The target is a ubiquitin-like domain-containing protein from the Terrabacteria group.

Target sequence: MSATATPSKVRLFLEDHTGNKRREARVAAEAPVRELVPAVITALGLPTTDPRGRPQHYHLAYENRQLQMEETLEAAGVVEGATLTVVPEMTAG

Starting nanobody, numbered sequentially along its chain: QVQLQESGGGSVQAGGSLKLSCAASGRTISNYAMGWFRQAPGQDREFVATIYSGGNTFYADSVKGRFTISRDNAKNTGYLQMNSLKPEDTAVYYCAADREVLGRLSSDADYWGQGTQVTVSS

Predicted starting complex, target first:
Amino acid sequence: MSATATPSKVRLFLEDHTGNKRREARVAAEAPVRELVPAVITALGLPTTDPRGRPQHYHLAYENRQLQMEETLEAAGVVEGATLTVVPEMTAG
Amino acid sequence: QVQLQESGGGSVQAGGSLKLSCAASGRTISNYAMGWFRQAPGQDREFVATIYSGGNTFYADSVKGRFTISRDNAKNTGYLQMNSLKPEDTAVYYCAADREVLGRLSSDADYWGQGTQVTVSS
């Protein structure tokens, strides 16, 4: 039985964790999340340092699940029209 | 209706350099992303680099620091400068173009060249 092919390019929405920045984008579904994260940071104009000047790290969330860095959007089941949220990783102190 | 033609491939010793070109014809592709993939015999096609219409670039980890992608929109041409070449860089290199995506180009890009051979000997 043949599986239905997932599109190689998916159209989706990117938003920051506050919901104040939102942008439509097309992305390659076979790219691992770790490659996508820096592209999303740039596309949304997100800061790369925190207020104390330390590096600011981010992850992507889909339907309230943190995506793994080696996971692809295809493997995560992200479909056309989905929303991904860019979430800053908190550091103690 | 867009046609891509690679050039600049050839043979070089390890440590050497080559510059590939990808000339587009049929229409101006200044608003497209351009990129390069490569395929060694018996291997899957592998992403190499992407340059957005705005000039931002994206590289595979295996080539970062050694390869530089660029474009000249006035000439409707993309380039891949390959330095510090290694035998594992041996492959057919394909130019690709697509409507802009974020990050790497998709492996099913709309337009592809026919490929140019790069051979790196030890």
């Amino acid at each position: 039985m043949s599986a239905t092919a997932t599109p190689s390019k998916v159209r989706l929405f990117l938003e920051d964790h506050t919901g104040n920045k939102r942008r439509e984008a097309r992305v390659a579904a076979e790219a691992p999340v770790r490659e996508l994260v820096p592209a999303v940071i740039t596309a949304l104009g997100l800061p790369t340092t925190d207020p104390r000047g330390r590096p600011q790290h981010y992850h992507l969330a889909y339907e309230n699940r943190q995506l793994q860095m080696e996971e692809t959007l295809e493997a995560a089941g992200v479909v056309e029209g989905a929303t991904l949220t860019v979430v800053p990783e908190m550091t103690a102190g | 209706q867009v046609q891509l033609q690679e050039s600049g491939g050839g043979s070089v010793q390890a440590g050497g350099s080559l510059k590939l070109s990808c000339a587009a014809s049929g229409r101006t592709i200044s608003n497209y992303a351009m990129g390069w993939f490569r395929q060694a015999p018996g291997q899957d096609r592998e992403f190499v680099a992407t340059i957005y219409s705005g000039g931002n670039t994206f590289y595979a980890d295996s080539v970062k620091g050694r390869f530089t992608i660029s474009r000249d929109n006035a000439k409707n041409t993309g380039y891949l400068q390959m330095n510090s070449l290694k035998p594992e860089d041996t492959a057919v290199y394909y130019c690709a173009a697509d409507r802009e995506v974020l990050g790497r180009l998709s492996s099913d890009a709309d337009y592809w060249g026919q490929g140019t051979q790069v051979t790196v000997s030890s």

Every structure and binding outcome described here is a computational prediction, not a measurement.

The first candidate changes the nanobody's Y to N at position 52 in CDR2, and E to N at 100 and D to N at 108 in CDR3. Y52 has no steady contact, E100 grazes target R26, and D108 hydrogen-bonds to target S8 and forms a salt bridge with K9. Which is predicted to bind more tightly, this candidate or its parent, the starting design?

Result: The candidate, which becomes the parent. N100 hydrogen-bonds to target R23 and the E24 backbone, and pairs backbone to backbone with R26. N108 trades its salt bridge for a backbone hydrogen bond to target K9, while N52 only brushes A39. Binder D98 gains a salt bridge with target R26. Better anchoring of CDR3 may explain the gain, though no replacement is tested alone.

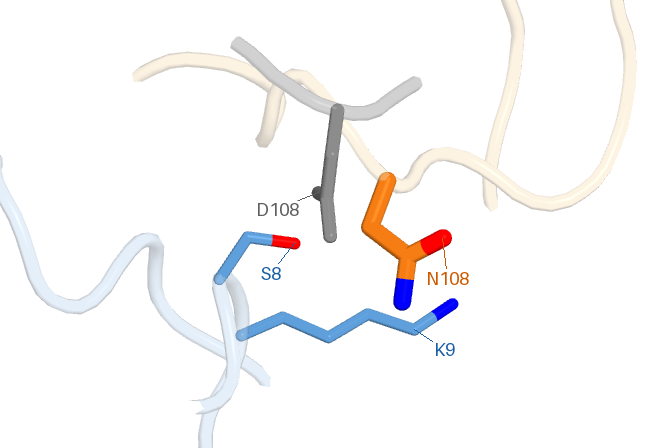
D to N at position 108 beside target S8 and K9, with the old side chain gray, the new one orange and target residues blue. Here and below, any dashes link polar atoms that lie close in one sampled model; some don't hold up in repeat predictions, and the text doesn't count them.

Next come N to G at position 108, A to D at 109 and D to L at 110. N108 has its backbone bond to target K9, A109 grazes K9, and D110 forms salt bridges with K9 and R26. Do these replacements help or harm predicted binding?

Result: They harm it greatly. G108 keeps the backbone bond, but D109 and L110 scarcely reach target K9. Leucine cannot pair with positive charges, so the lost salt bridges are a likely cause.

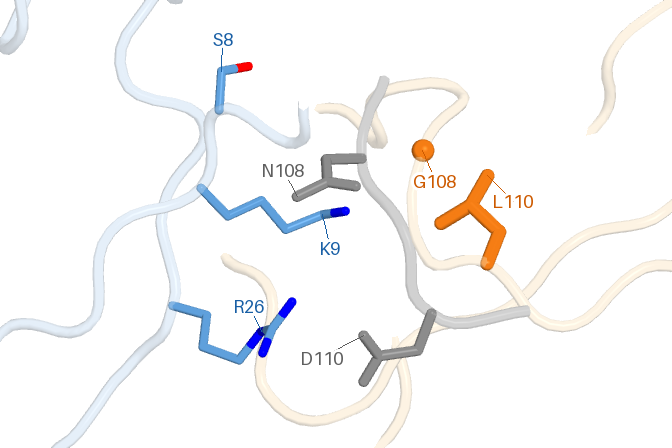
N to G at position 108 and D to L at 110, with target S8, K9 and R26.

Take N to Q at position 52, D to P at 98 and D to Y at 110. N52 brushes target A39, and each aspartate pairs with target K9 and R26. Is the predicted effect beneficial, detrimental or neutral?

Result: Strongly detrimental. The model cannot place the candidate reliably. Stripping away the acids that face this basic patch plausibly accounts for that, and proline may also distort the loop.

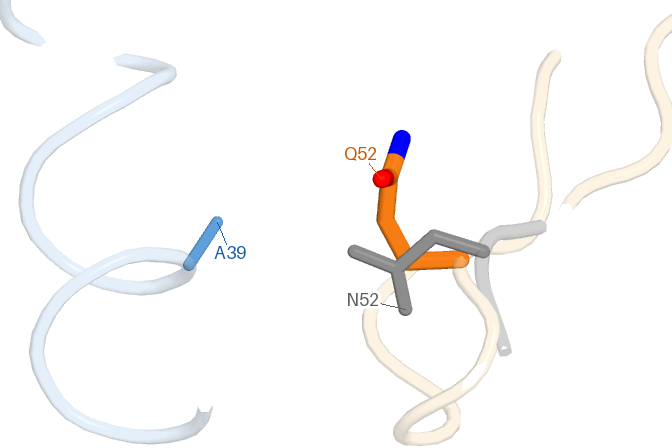
N to Q at position 52 near target A39, with the candidate laid onto the parent's pose.

Consider N to R at position 100, L to Y at 102 and N to E at 108. N100 bonds to target R23, E24 and R26, L102 lies against target L14, V27, A39 and V40, and N108 bonds to target K9. Where should the candidate's predicted binding rank against the parent's?

Result: Below it. R100 gains a salt bridge with target E24 but brings positive charge close to R26. Y102 still occupies the hydrophobic patch, and E108 still bonds to target K9. Charge repulsion or the bulkier ring may outweigh the new contacts.

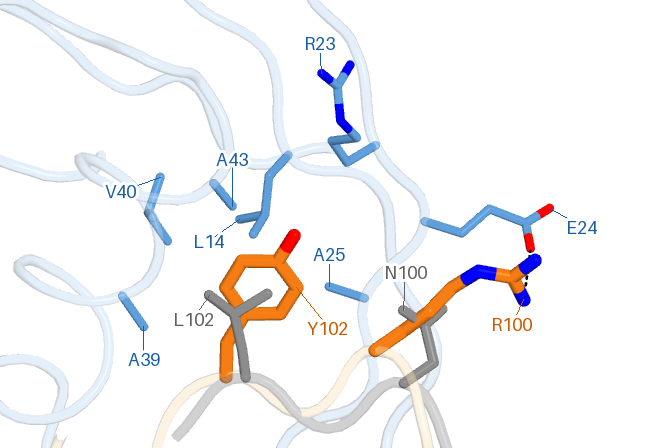
L to Y at position 102 and N to R at 100, with target L14, R23, E24, A25, A39, V40 and A43.

Suppose F changes to M at position 58, R to T at 104 and N to T at 108. F58 rests against target E35, R104 forms a salt bridge with that same helix residue, and N108 bonds to target K9. Would the nanobody be expected to lose grip?

Result: Yes, its predicted grip loosens sharply, and no trustworthy pose emerges. Losing the ring and the positive charge together probably leaves target E35 poorly held.

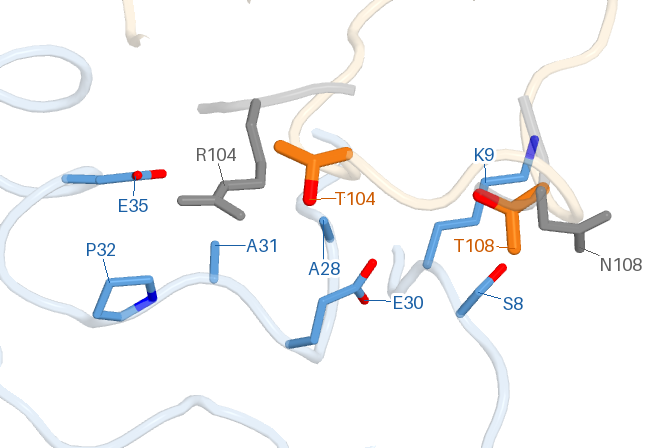
N to T at position 108 and R to T at 104, laid onto the parent's pose near target S8, K9, A28, E30, A31, P32 and E35.

Now take N to D at position 56, G to A at 103 and S to L at 107. N56 touches target A39 and hydrogen-bonds to T42, while G103 and S107 just skim target L36 and S8, respectively. What is the net effect on predicted binding?

Result: Essentially none, so the parent stays. D56 keeps the hydrogen bond to target T42, A103 meets E35, and L107 hardly reaches E30. These positions seem to have some latitude, although gains and losses could be cancelling.

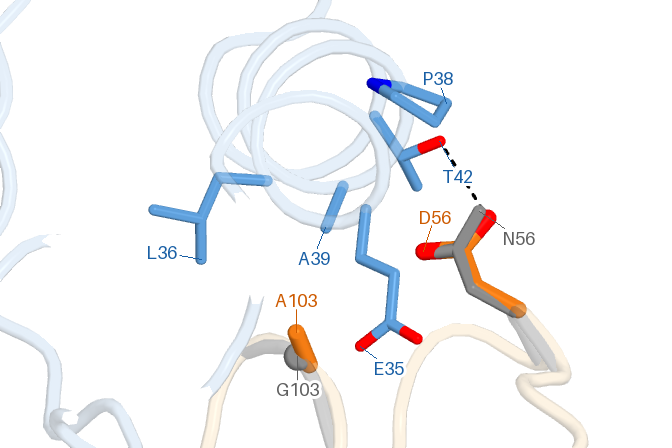
N to D at position 56 and G to A at 103, with target E35, L36, P38, A39 and T42.

Another candidate has N to D at position 52, N to I at 56 and N to D at 100. N52 brushes target A39, N56 contacts A39 and T42, and N100 bonds to R23, E24 and R26. Does the candidate or the parent bind more tightly in the prediction?

Result: The candidate, and it becomes the parent. D52 remains peripheral, I56 leans on target T42, and D100 keeps only the backbone pairing with R26. Binder L102 gains target A43 and loses L14. The contacts do not readily explain the gain, though added negative charge may suit the nearby target arginines.

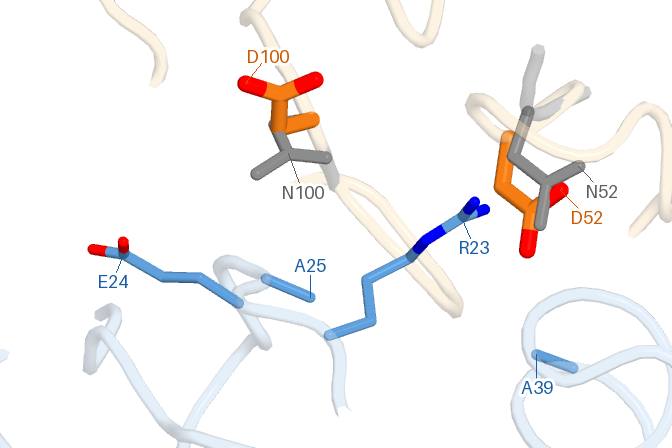
N to D at positions 100 and 52, with target R23, E24, A25 and A39.

Consider D to N at position 52, G to S at 103 and D to N at 110. D52 and G103 lie at the fringe of target A39, and D110 pairs with target K9 and R26. Is predicted binding helped or harmed?

Result: Harmed. S103 touches target V27 and hydrogen-bonds to the A28 backbone, but N110 offers only a hydrogen bond to K9. Since asparagine nearly matches aspartate in shape, the loss suggests that charge matters, though the other replacements may contribute.

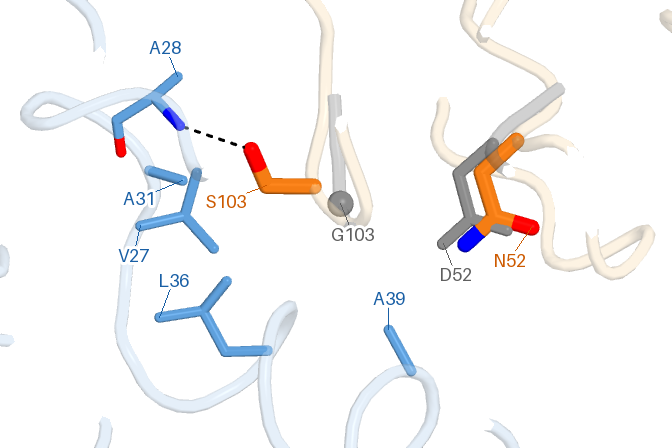
G to S at position 103 and D to N at 52, with target V27, A28, A31, L36 and A39.

Take F to Y at position 58, D to T at 100 and L to I at 102. F58 rests on target E35, D100 and L102 pair with the R26 backbone, and L102 nestles against target A25, V40 and A43. Which label fits the prediction: beneficial, detrimental or neutral?

Result: Detrimental, by a wide margin, with no dependable pose. Threonine and isoleucine branch close to the backbone, which might disturb the pairing with target R26, but the cause is unresolved.

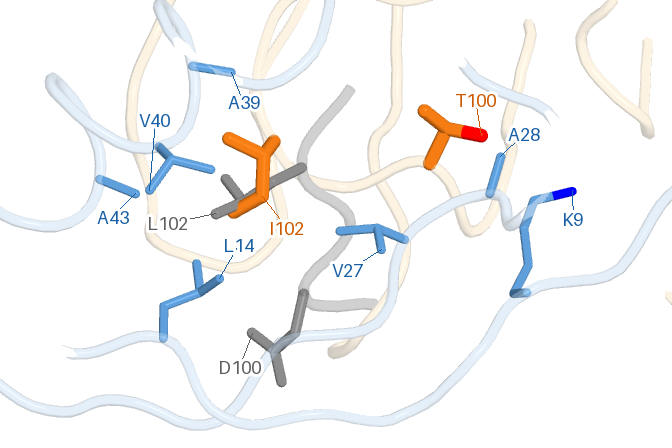
L to I at position 102 and D to T at 100, with target K9, L14, V27, A28, A39, V40 and A43.

Next are F to D at position 58, D to Y at 100 and D to Y at 110. The old residues contact target E35, the R26 backbone, and the K9 and R26 charges, respectively. How does this candidate rank against the parent in predicted binding?

Result: Far below, and its placement is uncertain. An acid near target E35 could be repelled, while tyrosine at 110 cannot form salt bridges.

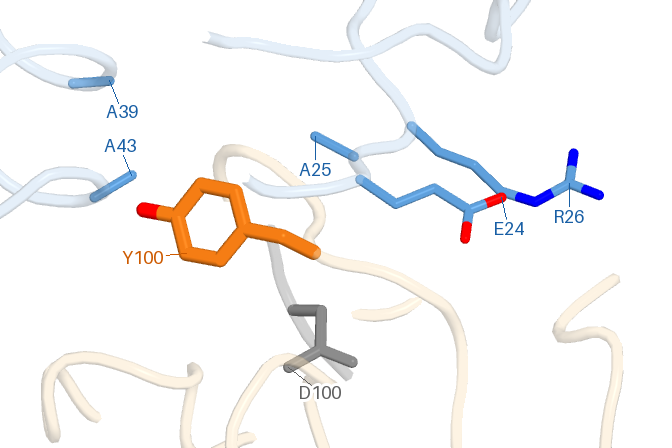
D to Y at position 100, with target E24, A25, R26, A39 and A43.

Suppose D changes to M at position 52, D to R at 100 and L to A at 102. D52 grazes target A39, D100 pairs with the R26 backbone, and L102 covers A25, V40 and A43. Would the predicted grip slacken?

Result: Yes, it loosens. M52 settles against target A39 and R100 forms a salt bridge with E24, but A102 retains only its backbone bond to R26. The vacated hydrophobic patch is a likely cost, and arginine at 100 again accompanies a decline.

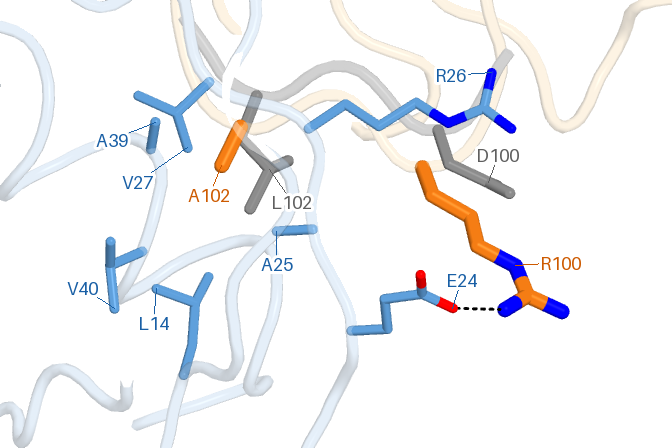
L to A at position 102 and D to R at 100, with target L14, E24, A25, R26, V27, A39 and V40.

Now come D to F at position 98, V to Y at 101 and L to M at 102. D98 pairs with target K9 and R26, V101 skims R26, and L102 fills the hydrophobic patch. What is the net predicted effect on binding?

Result: A large loss, with no well-defined complex. Removing the charge at 98 is a plausible cause, and the added rings may crowd the loop.

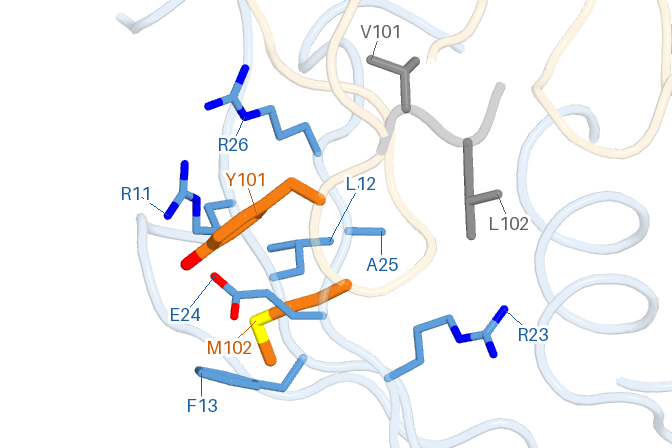
L to M at position 102 and V to Y at 101, laid onto the parent's pose near target R11, L12, F13, R23, E24, A25 and R26.

Consider R to Q at position 99, G to M at 103 and R to W at 104. R99 and G103 lightly touch target R26 and A39, respectively, while R104 lies against A31 and pairs with E35. Which is modelled as the tighter binder, candidate or parent?

Result: The parent, by far. The candidate finds no convincing pose. Tryptophan cannot supply the charge that complements target E35, and methionine may be too large for the glycine's place.

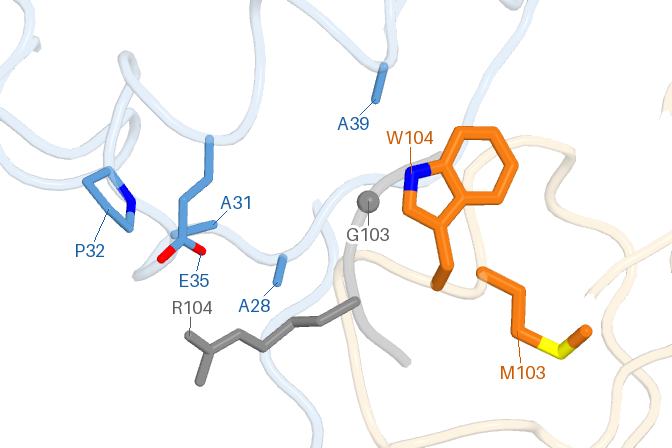
R to W at position 104 and G to M at 103, with target A28, A31, P32, E35 and A39.

Take D to E at position 100, S to E at 106 and N to Y at 108. D100 pairs with the target R26 backbone, S106 hydrogen-bonds to target S8 and touches K9 and A28, and N108 bonds to K9. Does this help or harm predicted binding?

Result: It harms it severely, leaving the binding mode unclear. Every replacement is larger than its predecessor, so crowding is possible, particularly where the small serine sits.

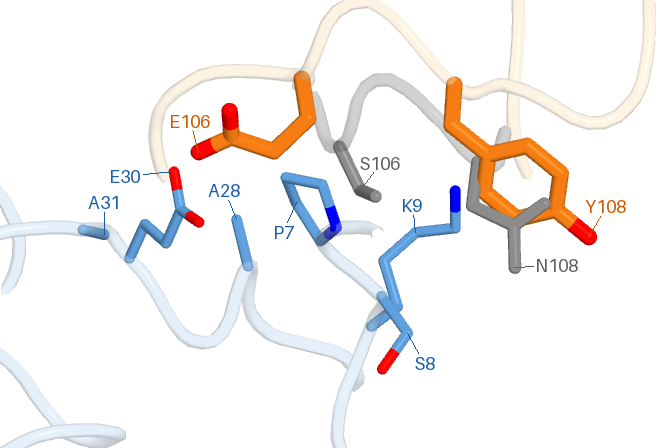
S to E at position 106 and N to Y at 108, with target P7, S8, K9, A28, E30 and A31.

Another candidate has D to Q at position 98, R to W at 104 and N to T at 108. D98 pairs with target K9 and R26, R104 pairs with E35, and N108 bonds to K9. Is the predicted change beneficial, detrimental or neutral?

Result: Heavily detrimental, and the model settles on no reliable pose. Neutral residues at 98 and 104 probably remove the attraction to the target's basic patch and its helix alike.

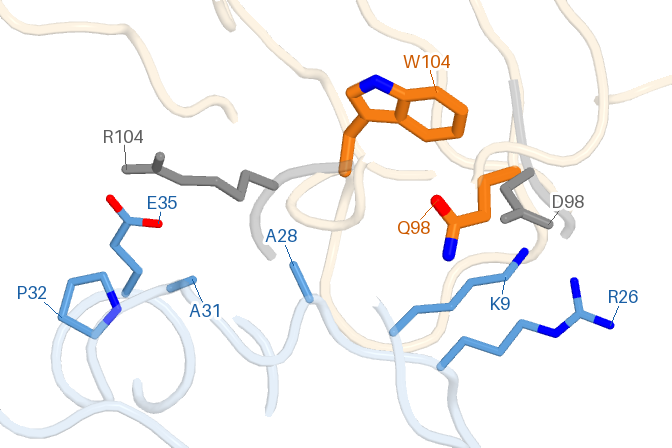
R to W at position 104 and D to Q at 98, laid onto the parent's pose near target K9, R26, A28, A31, P32 and E35.

Consider L to W at position 102, R to K at 104 and N to A at 108. L102 covers target A25, V40 and A43, R104 contacts A31 and E35, and N108 bonds to K9. Where does the candidate's predicted binding stand against the parent's?

Result: Far below. W102 spreads across target R23, A25, A39, T42 and A43 but misses V40. K104 keeps the salt bridge with target E35 without touching A31, and A108 meets P7 in place of K9. Broad contact and preserved charge apparently cannot make up for a changed fit.

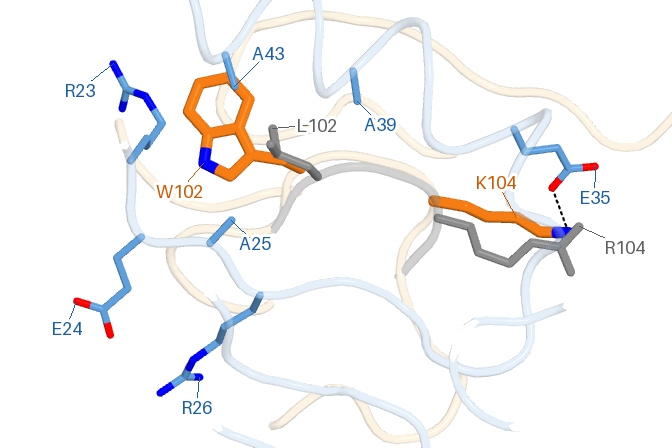
L to W at position 102 and R to K at 104, with target R23, E24, A25, R26, E35, A39 and A43.

The best design overall is the seventh candidate, which carries Y to D at position 52, N to I at 56, E to D at 100 and D to N at 108. It is predicted to bind far better than the start, with moderate confidence in its interface.

Final sequence: QVQLQESGGGSVQAGGSLKLSCAASGRTISNYAMGWFRQAPGQDREFVATIDSGGITFYADSVKGRFTISRDNAKNTGYLQMNSLKPEDTAVYYCAADRDVLGRLSSNADYWGQGTQVTVSS

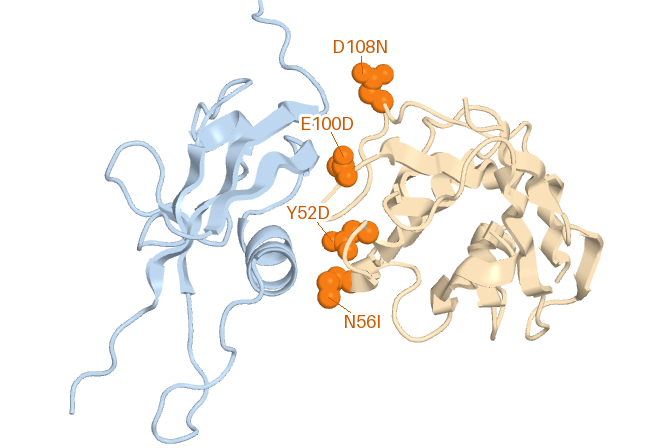
The final complex, with the target pale blue, the binder pale orange and side chains that differ from the start as orange spheres.

What does this target want from a binder? Because replacements always come in groups, preferences at single positions are inferences. The predictions favor a CDR3 with aspartates at 98 and 110 facing target K9 and R26, and arginine at 104 facing target E35. Between them, they favor a short aspartate or asparagine at 100 and leucine at 102, pairing with the target R26 backbone while the leucine fills the patch formed by A25, V40 and A43. Compact, polar S106 and N108 suit the region around target S8 and K9. In CDR2, F58 and I56 rest on the target helix at E35 and T42, while position 52 is peripheral.

The predictions disfavor candidates that neutralize 98 or 110, put arginine at 100, enlarge 106, or replace F58, L102 or R104, even with similar residues. Matching the target's charges and keeping the loop's fit appear to matter more than adding contacts.